Designing an antibody Fv against a bacterial deaminase

How can a binder grip a surface that is largely polar? On this bacterial CMP/dCMP deaminase zinc-binding protein, the site is a helix rich in lysine and glutamine, beside an acidic loop and a few nonpolar side chains. A binder must cover the exposed carbon while giving partners to the polar groups it pulls out of water.

Target sequence: MQHTQLYKKAQALTNTRTLTPECVVGEVGCALQTDRGNMYVGTSIDAACGIGFCAEQSAIASMVAGGESRITAIVAVDSNGNIVPPCGRCREMIYQVNHDNIDTEVMLAEDRMIKLADLLPERWQAIR

Starting design: VH: EVQLVESGGGLVQPGGSLRLSCAASGFTFKFGGMSWVRQAPGKGLEWVATIWKVLGEKYYLDSVKGRFTISRDSSKNTLYLQMNSLRAEDTAVYYCAPWPGKDSGYWGQGTLVTVSS VL: DIQMTQSPSSLSASVGDRVTITCKASQNIEKFLAWYQQKPGKAPKTLIYLASNLQTGVPSRFSGSGSGTDFTLTISSLQPEDFATYFCLQDYSNLETFGQGTKVEIK

The two are predicted to dock like this:
């Protein structure tokens, strides 16, 4: 587990820039590590008409394109270097790509890692 | 403005100890990594140690491992380097610097450490 | 350990010249490379981070490029204040490594 390396790769993707007046990229960077030890990264796209997506979604898309789905650790970092917890959509997406990701370690702060299970309790997939 | 000021250098005999400080203003050590980098007279730059905010992780140049300890005090916005068992080859100007990233472009002025009999 | 080799070790150039300095890593370091400038008797300052991003306050005549193992710092039109020694640093691994330096002198 290389938490510093994960943070460094996420921060490297935080180069904020305006592509067009309605599209800003790079405000958040994300890195994740898989059970094979590979790391995938992604950046945020903030776009008009609700078509943007989080850095986590970008990183997950890259992982899936690489043929993997089991995430052991994930972190998102903003352009100021702050760790940003995943939003609800991103928590759900982590779980949906592989249900063993309920055990994914999510970095919430510099000194705090927590399992996805604690961030996504009472999942709708577990019909009662 | 961002300002880094190193202090604590001086003349010390082999086997002695020194504690270097790097006081920061206009910038905090809250995030990322902070490093000590040294430069022997007439030589290039050599990385010495880095402390990361992420879980307090610390990394050292092999030749100083076990002798030097990097630390920080966030309440004082200050980085430290405790140097024990000093050797002649540790003679250098010691700089503190943030891990290179956005708006992390300034180094301190350096503090000279001379190790000789 | 990751070794960084700079080329050339020194060069002479005139004001207005285009100057190119290269840095080669012993293994893939992705884009985790920084460039520094140091004038005699002064502390270094950061020019470029993550291979190609210009640090705040650095003139646009400086640029960086490359990824993987081969990296380049370019000064498009050398100015009198640019005569200095330049260093690259890899920060891909947790054990950081500087290149040997390149001294840029007036011709």
């Amino acid at each position: 587990m290389q938490h510093t390396q994960l943070y460094k790769k996420a921060q490297a993707l935080t180069n904020t820039r305006t592509l067009t007046p309605e599209c800003v990229v790079g405000e958040v960077g994300c890195a994740l590590q898989t059970d094979r030890g590979n790391m995938y990264v992604g950046t945020s796209i903030d776009a008009a008409c609700g078509i943007g997506f989080c850095a986590e979604q970008s990183a997950i898309a890259s992982m899936v394109a690489g043929g993997e789905s089991r995430i052991t650790a994930i972190v998102a970092v903003d352009s100021n270097g702050n760790i940003v917890p995943p939003c609800g959509r991103c928590r759900e997406m982590i779980y949906q790509v592989n249900h063993d990701n309920i055990d994914t370690e999510v970095m919430l702060a510099e000194d705090r890692m927590i399992k996805l299970a604690d961030l996504l309790p009472e999942r709708w997939q577990a019909i009662r | 403005e961002v300002q880094l000021v190193e202090s604590g250098g001086g003349l010390v005999q082999p086997g002695g100890s020194l504690r270097l400080s790097c006081a920061a203003s206009g910038f905090t050590f809250k995030f990322g990594g902070m490093s000590w980098v040294r430069q022997a007279p007439g030589k290039g730059l050599e990385w010495v140690a880095t402390i990361w905010k992420v879980l307090g992780e610390k990394y050292y140049l092999d030749s100083v491992k076990g002798r030097f300890t990097i630390s920080r005090d966030s309440s004082k916005n200050t980085l430290y380097l405790q140097m024990n068992s000093l050797r002649a080859e540790d003679t250098a100007v010691y700089y503190c610097a943030p891990w290179p990233g956005k708006d992390s472009g300034y180094w301190g002025q350096g503090t000279l450490v001379t190790v000789s009999s | 350990d990751i070794q960084m080799t700079q080329s050339p070790s020194s060069l002479s150039a005139s004001v207005g010249d285009r100057v190119t300095i290269t840095c080669k890593a012993s293994q893939n370091i992705e884009k985790f490379l920084a460039w520094y400038q140091q004038k005699p008797g002064k502390a270094p300052k950061t020019l470029i981070y993550l291979a190609s991003n210009l640090q705040t306050g650095v003139p646009s005549r400086f640029s960086g490029s490359g990824s993987g193992t081969d990296f380049t710092l370019t000064i498009s039109s050398l100015q009198p204040e640019d005569f200095a020694t330049y260093f690259c640093l890899q920060d891909y691994s947790n054990l950081e490594t500087f290149g040997q330096g390149t001294k840029v002198e007036i011709k």

All structures and effects here come from comparing computer predictions, with nothing measured. Numbering runs sequentially along each chain. Binder residues carry VH or VL, and unprefixed residues are the target's.

1. VH V54 rests against H3, Y7 and M107, while VL N94 grazes T4, Q5 and K8. Is VH V54W with VL N94Y a predicted downgrade from the running best, here the starting design? Yes, a large one. The variant has no reliable pose, perhaps because one or both new rings need more room than the site offers.

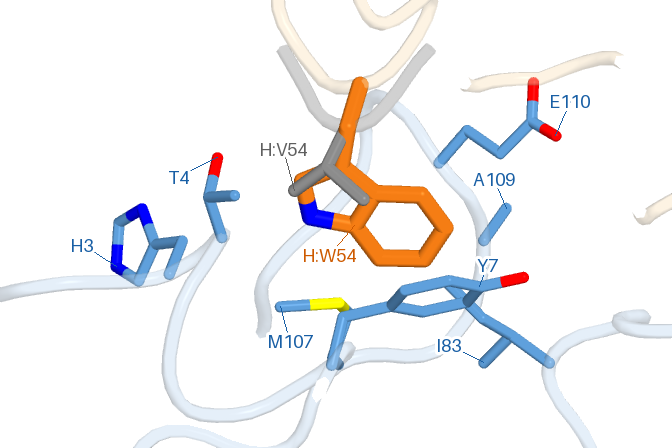
VH V54W laid onto the earlier pose near target H3, Y7 and M107, with the old side chain gray, the new one orange and target residues blue. The close-ups each come from a single predicted structure, whose polar contacts are dashed; the description keeps to bonds found in a majority of the models.

2. VH Y59 brushes T4, and VL F32 lies against K8, K9 and A12. Are VH Y59H and VL F32Y together predicted to enhance affinity, reduce it or leave it alone? They reduce it. VH H59 still brushes T4 and VL N94 gains a hydrogen bond to Q5, but VL Y32 keeps only A12. Losing contact with the lysines, whose long carbon stems suit a nonpolar ring, is the likely cost.

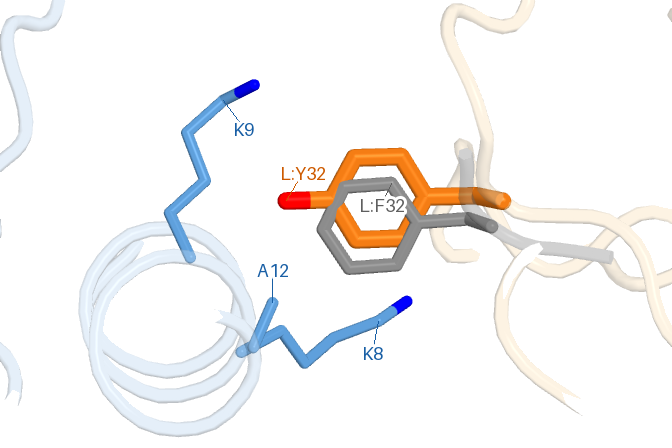
VL F32Y with target K8, K9 and A12.

3. VL F32 covers those lysines, and the VL Y92 backbone hydrogen-bonds to Q5. How does VL F32K with VL Y92S compare with the running best? It probably underperforms badly, and no dependable pose emerges. Two rings are gone, and a positive charge beside K8 and K9 may be repelled.

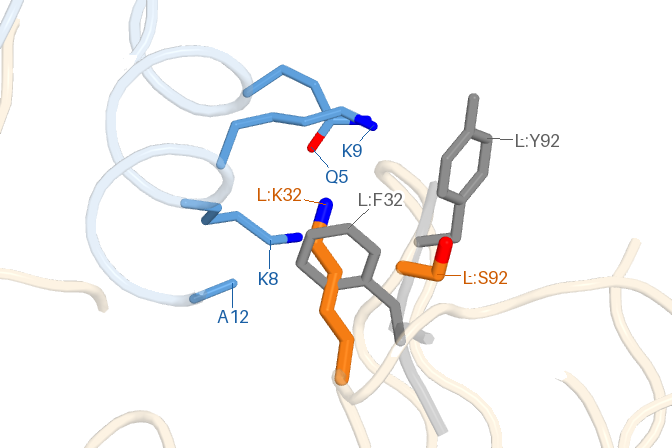
VL F32K and VL Y92S with target Q5, K8, K9 and A12.

4. VH W52 lies along T4, Y7 and K8, and VL F32 also meets K8. What, is the predicted binding consequence of VH W52L with VL F32L? Decline. It is steep, and the placement becomes uncertain. Leucine is nonpolar too, but may lack the broad face that one or both rings lay on the helix.

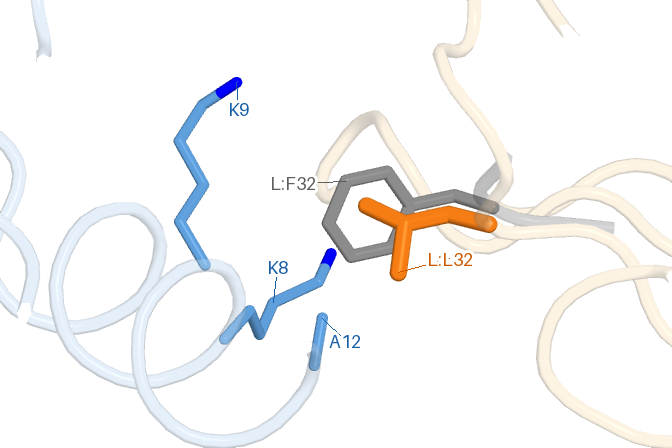
VL F32L laid onto the earlier pose near target K8, K9 and A12.

5. VL N53 only just reaches N15, and VL Y92 bonds to Q5 through its backbone. Should VL N53L with VL Y92I count as a predicted downgrade? No, essentially a lateral move, so the running best stays. VL L53 settles against N15, and VL I92 keeps the Q5 bond, which evidently needs no tyrosine ring.

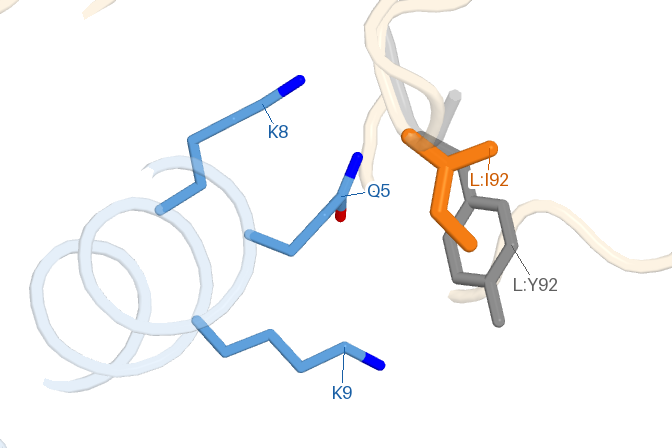
VL Y92I with target Q5, K8 and K9.

6. VL E30 forms a salt bridge with K9, VL L50 touches A12, VL Y92 bonds to Q5, and VL N94 skims T4, Q5 and K8. How should the expected affinity be classed after VL E30D, L50Y, Y92L and N94F? Strongly reduced, with no trustworthy pose. The shorter acid might miss K9, or the new rings might crowd the helix, but four mutations prevent assigning blame.

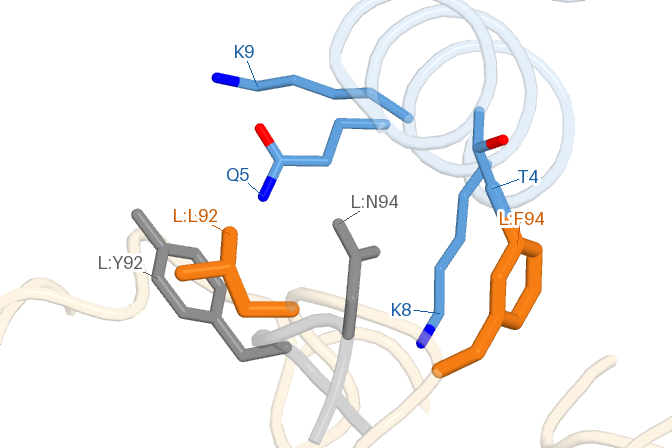
VL Y92L and VL N94F with target T4, Q5, K8 and K9.

7. VH L55 touches H3 and D111 and shares a backbone hydrogen bond with E110, while the VL S93 backbone bonds to K8. How does VH L55H with VL S93Y fare against the running best? It probably underperforms. VH H55 adds a hydrogen bond to H3 and keeps the E110 bond, but leaves D111. VL Y93 loses the K8 bond. These losses may outweigh the gain.

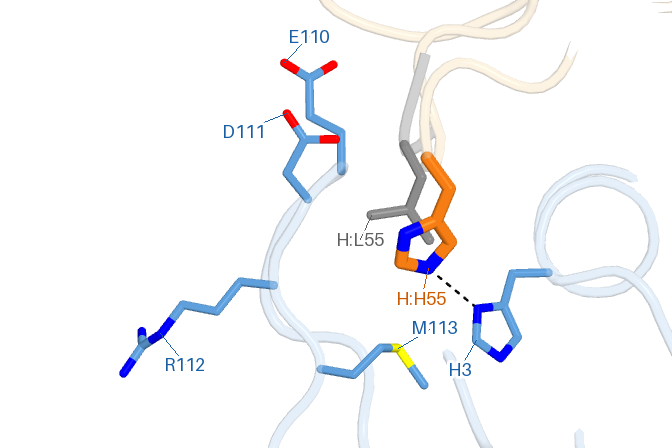
VH L55H with target H3, E110 and D111.

8. VH F31 grazes Y7, and VL L50 sits on A12. What change in binding is predicted for VH F31M with VL L50F? None to speak of, and neither is kept. VH M31 reaches Y7, G81 and N82, while VL F50 covers Q11 as well as A12. The contacts do not explain why this added coverage brings no benefit.

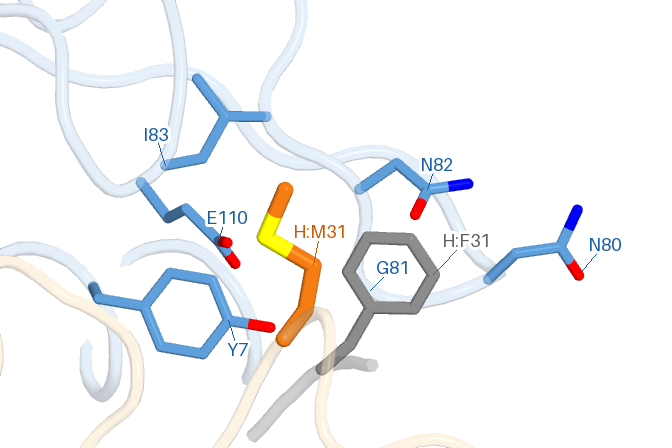
VH F31M with target Y7, G81 and N82.

9. VH G32 lightly meets Y7, and VH E57 hydrogen-bonds to T4. Is VH G32D with VH E57K a predicted downgrade? Yes. VH D32 touches Y7 and makes a backbone hydrogen bond to Q11, and VH K57 trades T4 for a salt bridge with D111. The pose shifts, bringing new contacts for VH V54 and VH L55 but separating VH K53 from E110 and VH V54 from H3. The new salt bridge seems not to repay the lost one and the rearrangement.

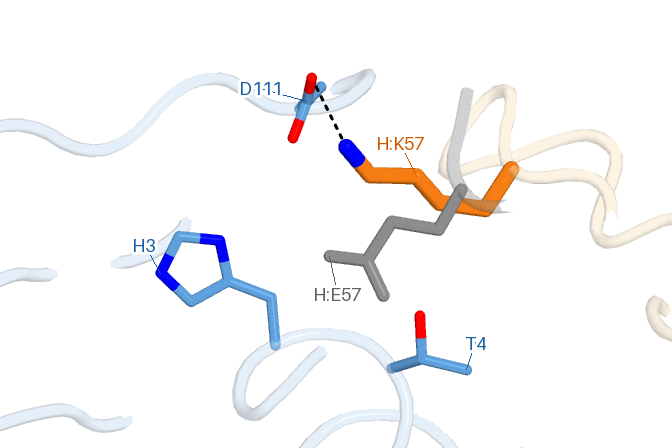
VH E57K with target H3, T4 and D111.

10. VH G32 skims Y7, and VL E30 pairs with K9. Are VH G32Y and VL E30F together expected to raise affinity, lower it or be neutral? They lower it sharply, leaving the pose unresolved. Phenylalanine cannot balance the charge of K9, and tyrosine may fit poorly where glycine stood.

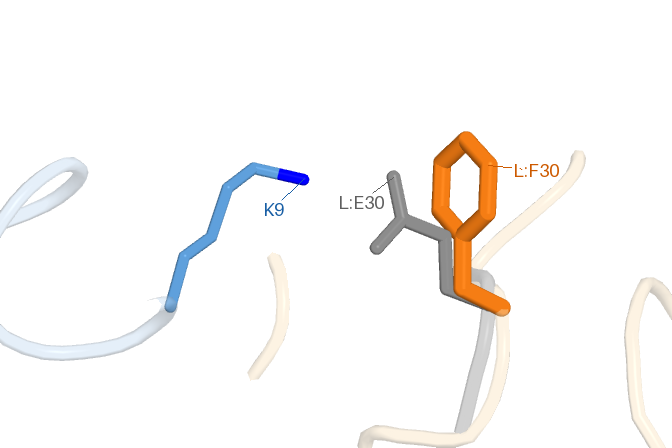
VL E30F laid onto the earlier pose near target K9.

11. The backbones of VL D91 and VL Y92 bond to K8 and Q5, respectively. How does VL D91N with VL Y92T measure up to the running best? It probably falls far short, with no credible pose. Backbone bonds alone do not explain this, though losing a negative charge near K8 or changing the loop's shape might.

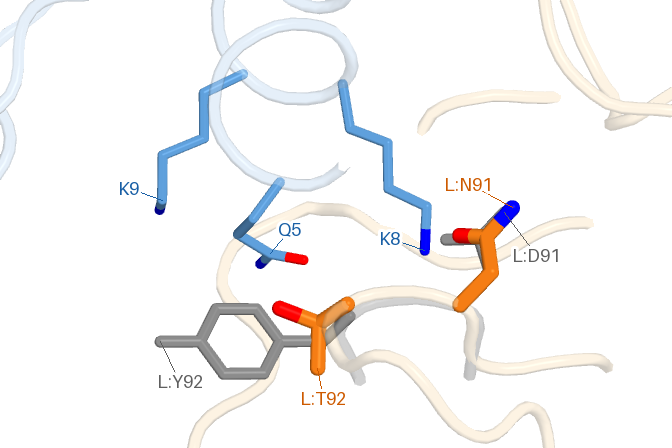
VL Y92T and VL D91N with target Q5, K8 and K9.

12. VH K30 has no lasting target contact, whereas VH V54 meets H3, Y7 and M107. Which word describes predicted binding after VH K30R with VH V54Y? Decline, and a severe one, without a settled pose. As in step 1, a large ring at VH 54 is suspect, though it is not tested alone.

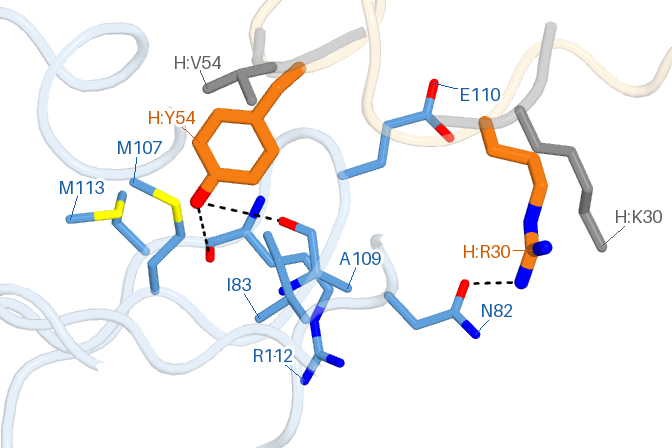
VH V54Y and VH K30R with target I83, M107 and E110.

13. VH F31 brushes Y7, which VH V54 touches along with H3 and M107. Does VH F31W with VH V54S rate as a predicted downgrade? Yes, a major one, and the model cannot place it reliably. Serine may be too small and polar for valine's niche, or the tryptophan may obstruct the approach.

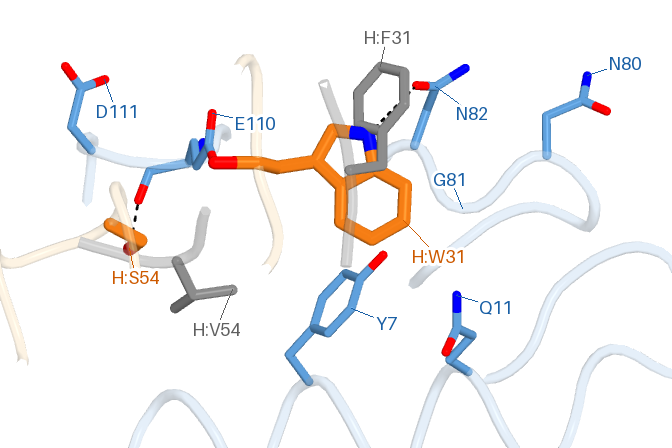
VH F31W and VH V54S with target Y7, Q11 and E110.

14. VH G101 makes no consistent contact, and VL Y92 has its backbone bond to Q5. Is VH G101T with VL Y92L predicted to be affinity-enhancing, affinity-reducing or neutral? Affinity-enhancing, and both carry forward in a new running best. VH T101 hydrogen-bonds to Q11, the VL L92 backbone bonds to both Q5 and K8, and VL N94 gains a bond to Q5. Better pairing of the helix's polar groups is a plausible cause. VL Y92L was also in step 6, which suggests the trouble there involved its companions.

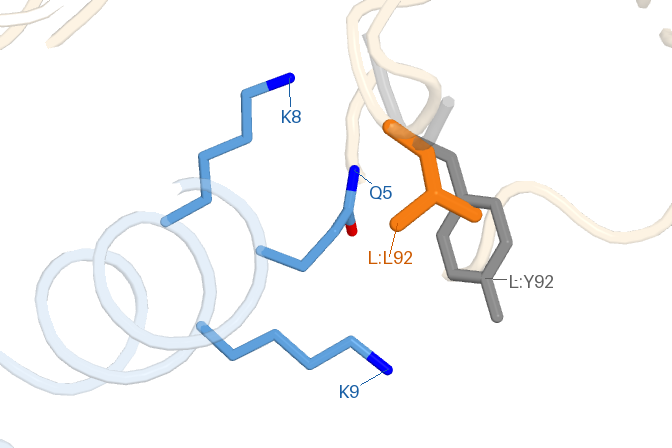
VL Y92L with target Q5, K8 and K9.

15. VH E57 bonds to the side chain and backbone of T4, VL E30 pairs with K9, VL N53 grazes N15, and VL K31 has no regular contact. How does VH E57H with VL E30W, K31L and N53H compare with the running best? It probably does far worse, and its pose is unreliable. Removing two acids that have target partners is a likely reason.

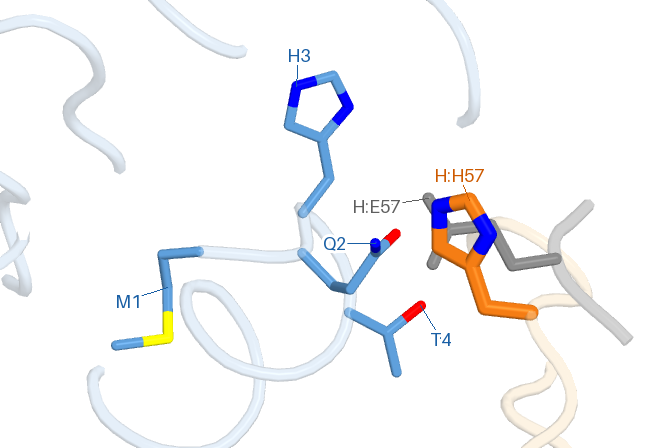
VH E57H with target Q2, H3 and T4.

16. VH G32 hardly reaches Y7, while VH L55 now touches H3, D111 and M113 and keeps its E110 backbone bond. What is predicted for binding after VH G32M with VH L55F? Improvement. Both join the running best. VH M32 lies against Y7, and VH F55 spreads over H3 and E110 through M113 with the backbone bond intact. VH V54 also gains T4, and VL N94 bonds to Q2. A flexible methionine and a flat ring probably bury more surface without disturbing existing bonds.

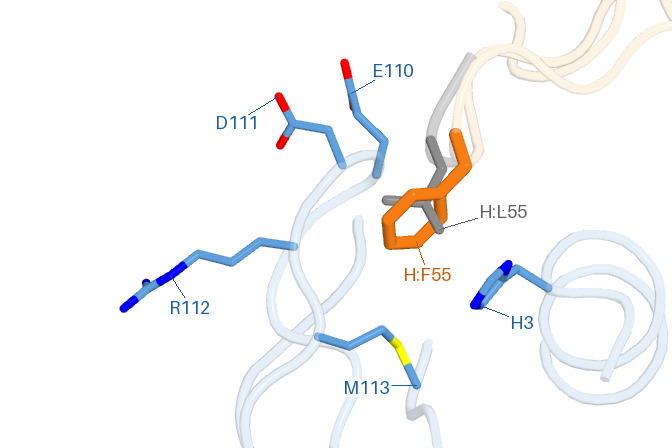
VH L55F with target H3, E110, D111, R112 and M113.

17. VH V54 now touches H3, T4, Y7 and M107, VL N94 bonds to Q2 and K8, and neither VH G56 nor VL E96 has a stable contact. Are VH V54I and G56D with VL N94D and E96W a predicted downgrade? No, an upgrade, and all four are kept. VH I54 adds E110 to valine's contacts, VL D94 bonds to Q2 and Q5, VL W96 grazes K8, and VH D56 stays clear. VH W99 also gains Y7, and VH T101 rests against Q11. Isoleucine may fill the niche while keeping valine's branched shape, but no mutation can be credited alone.

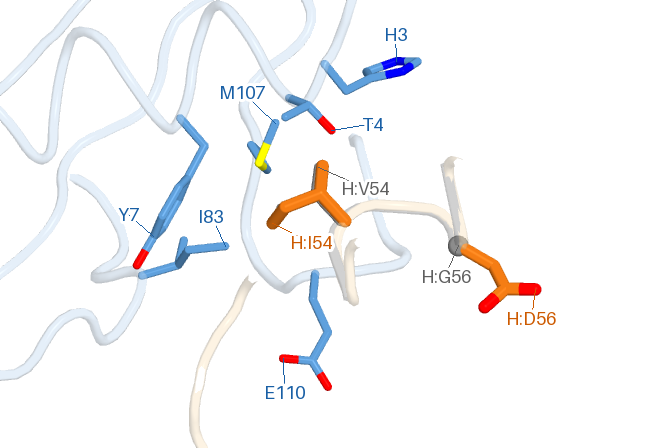
VH V54I and VH G56D with target H3, T4, Y7, M107 and E110.

The design from step 17 is the best overall, with a confidently modelled interface and a predicted result far better than the start. It carries VH G32M, V54I, L55F, G56D and G101T, and VL Y92L, N94D and E96W.

Final design: VH: EVQLVESGGGLVQPGGSLRLSCAASGFTFKFMGMSWVRQAPGKGLEWVATIWKIFDEKYYLDSVKGRFTISRDSSKNTLYLQMNSLRAEDTAVYYCAPWPTKDSGYWGQGTLVTVSS VL: DIQMTQSPSSLSASVGDRVTITCKASQNIEKFLAWYQQKPGKAPKTLIYLASNLQTGVPSRFSGSGSGTDFTLTISSLQPEDFATYFCLQDLSDLWTFGQGTKVEIK

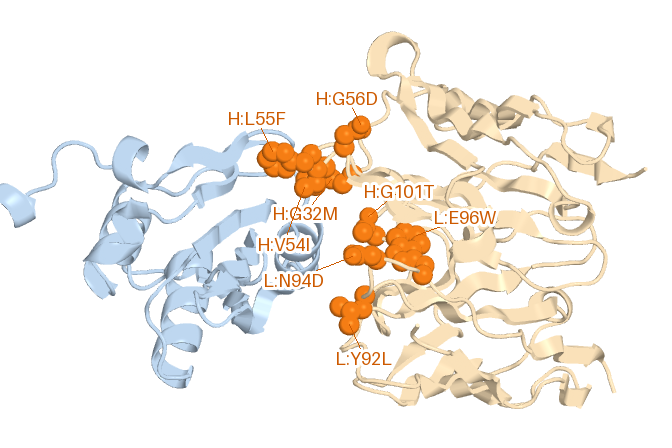
The final complex, with the target pale blue, the binder pale orange and side chains that differ from the start as orange spheres.

What does this target want from a binder? Since mutations always come in groups, each preference is an inference. The predictions favor a medium, branched nonpolar side chain at VH 54 against H3, Y7 and M107, phenylalanine at VH 55 over E110 through M113, and methionine at VH 32 on Y7. They favor keeping the rings of VH W52, VH W99 and VL F32 around K8. For polar partners, they favor VL E30 at K9, VH E57 at T4, VL D94 at Q2 and Q5, and a small threonine at VH 101 beside Q11, along with the backbone bonds of VH 55, VL D91 and VL L92.

The predictions disfavor large rings or serine at VH 54, rings at VL 93 or VL 94, and replacing VL F32 or the acids at VH 57, VL 30 and VL 91. Extra contacts appear to help only when that core stays in place.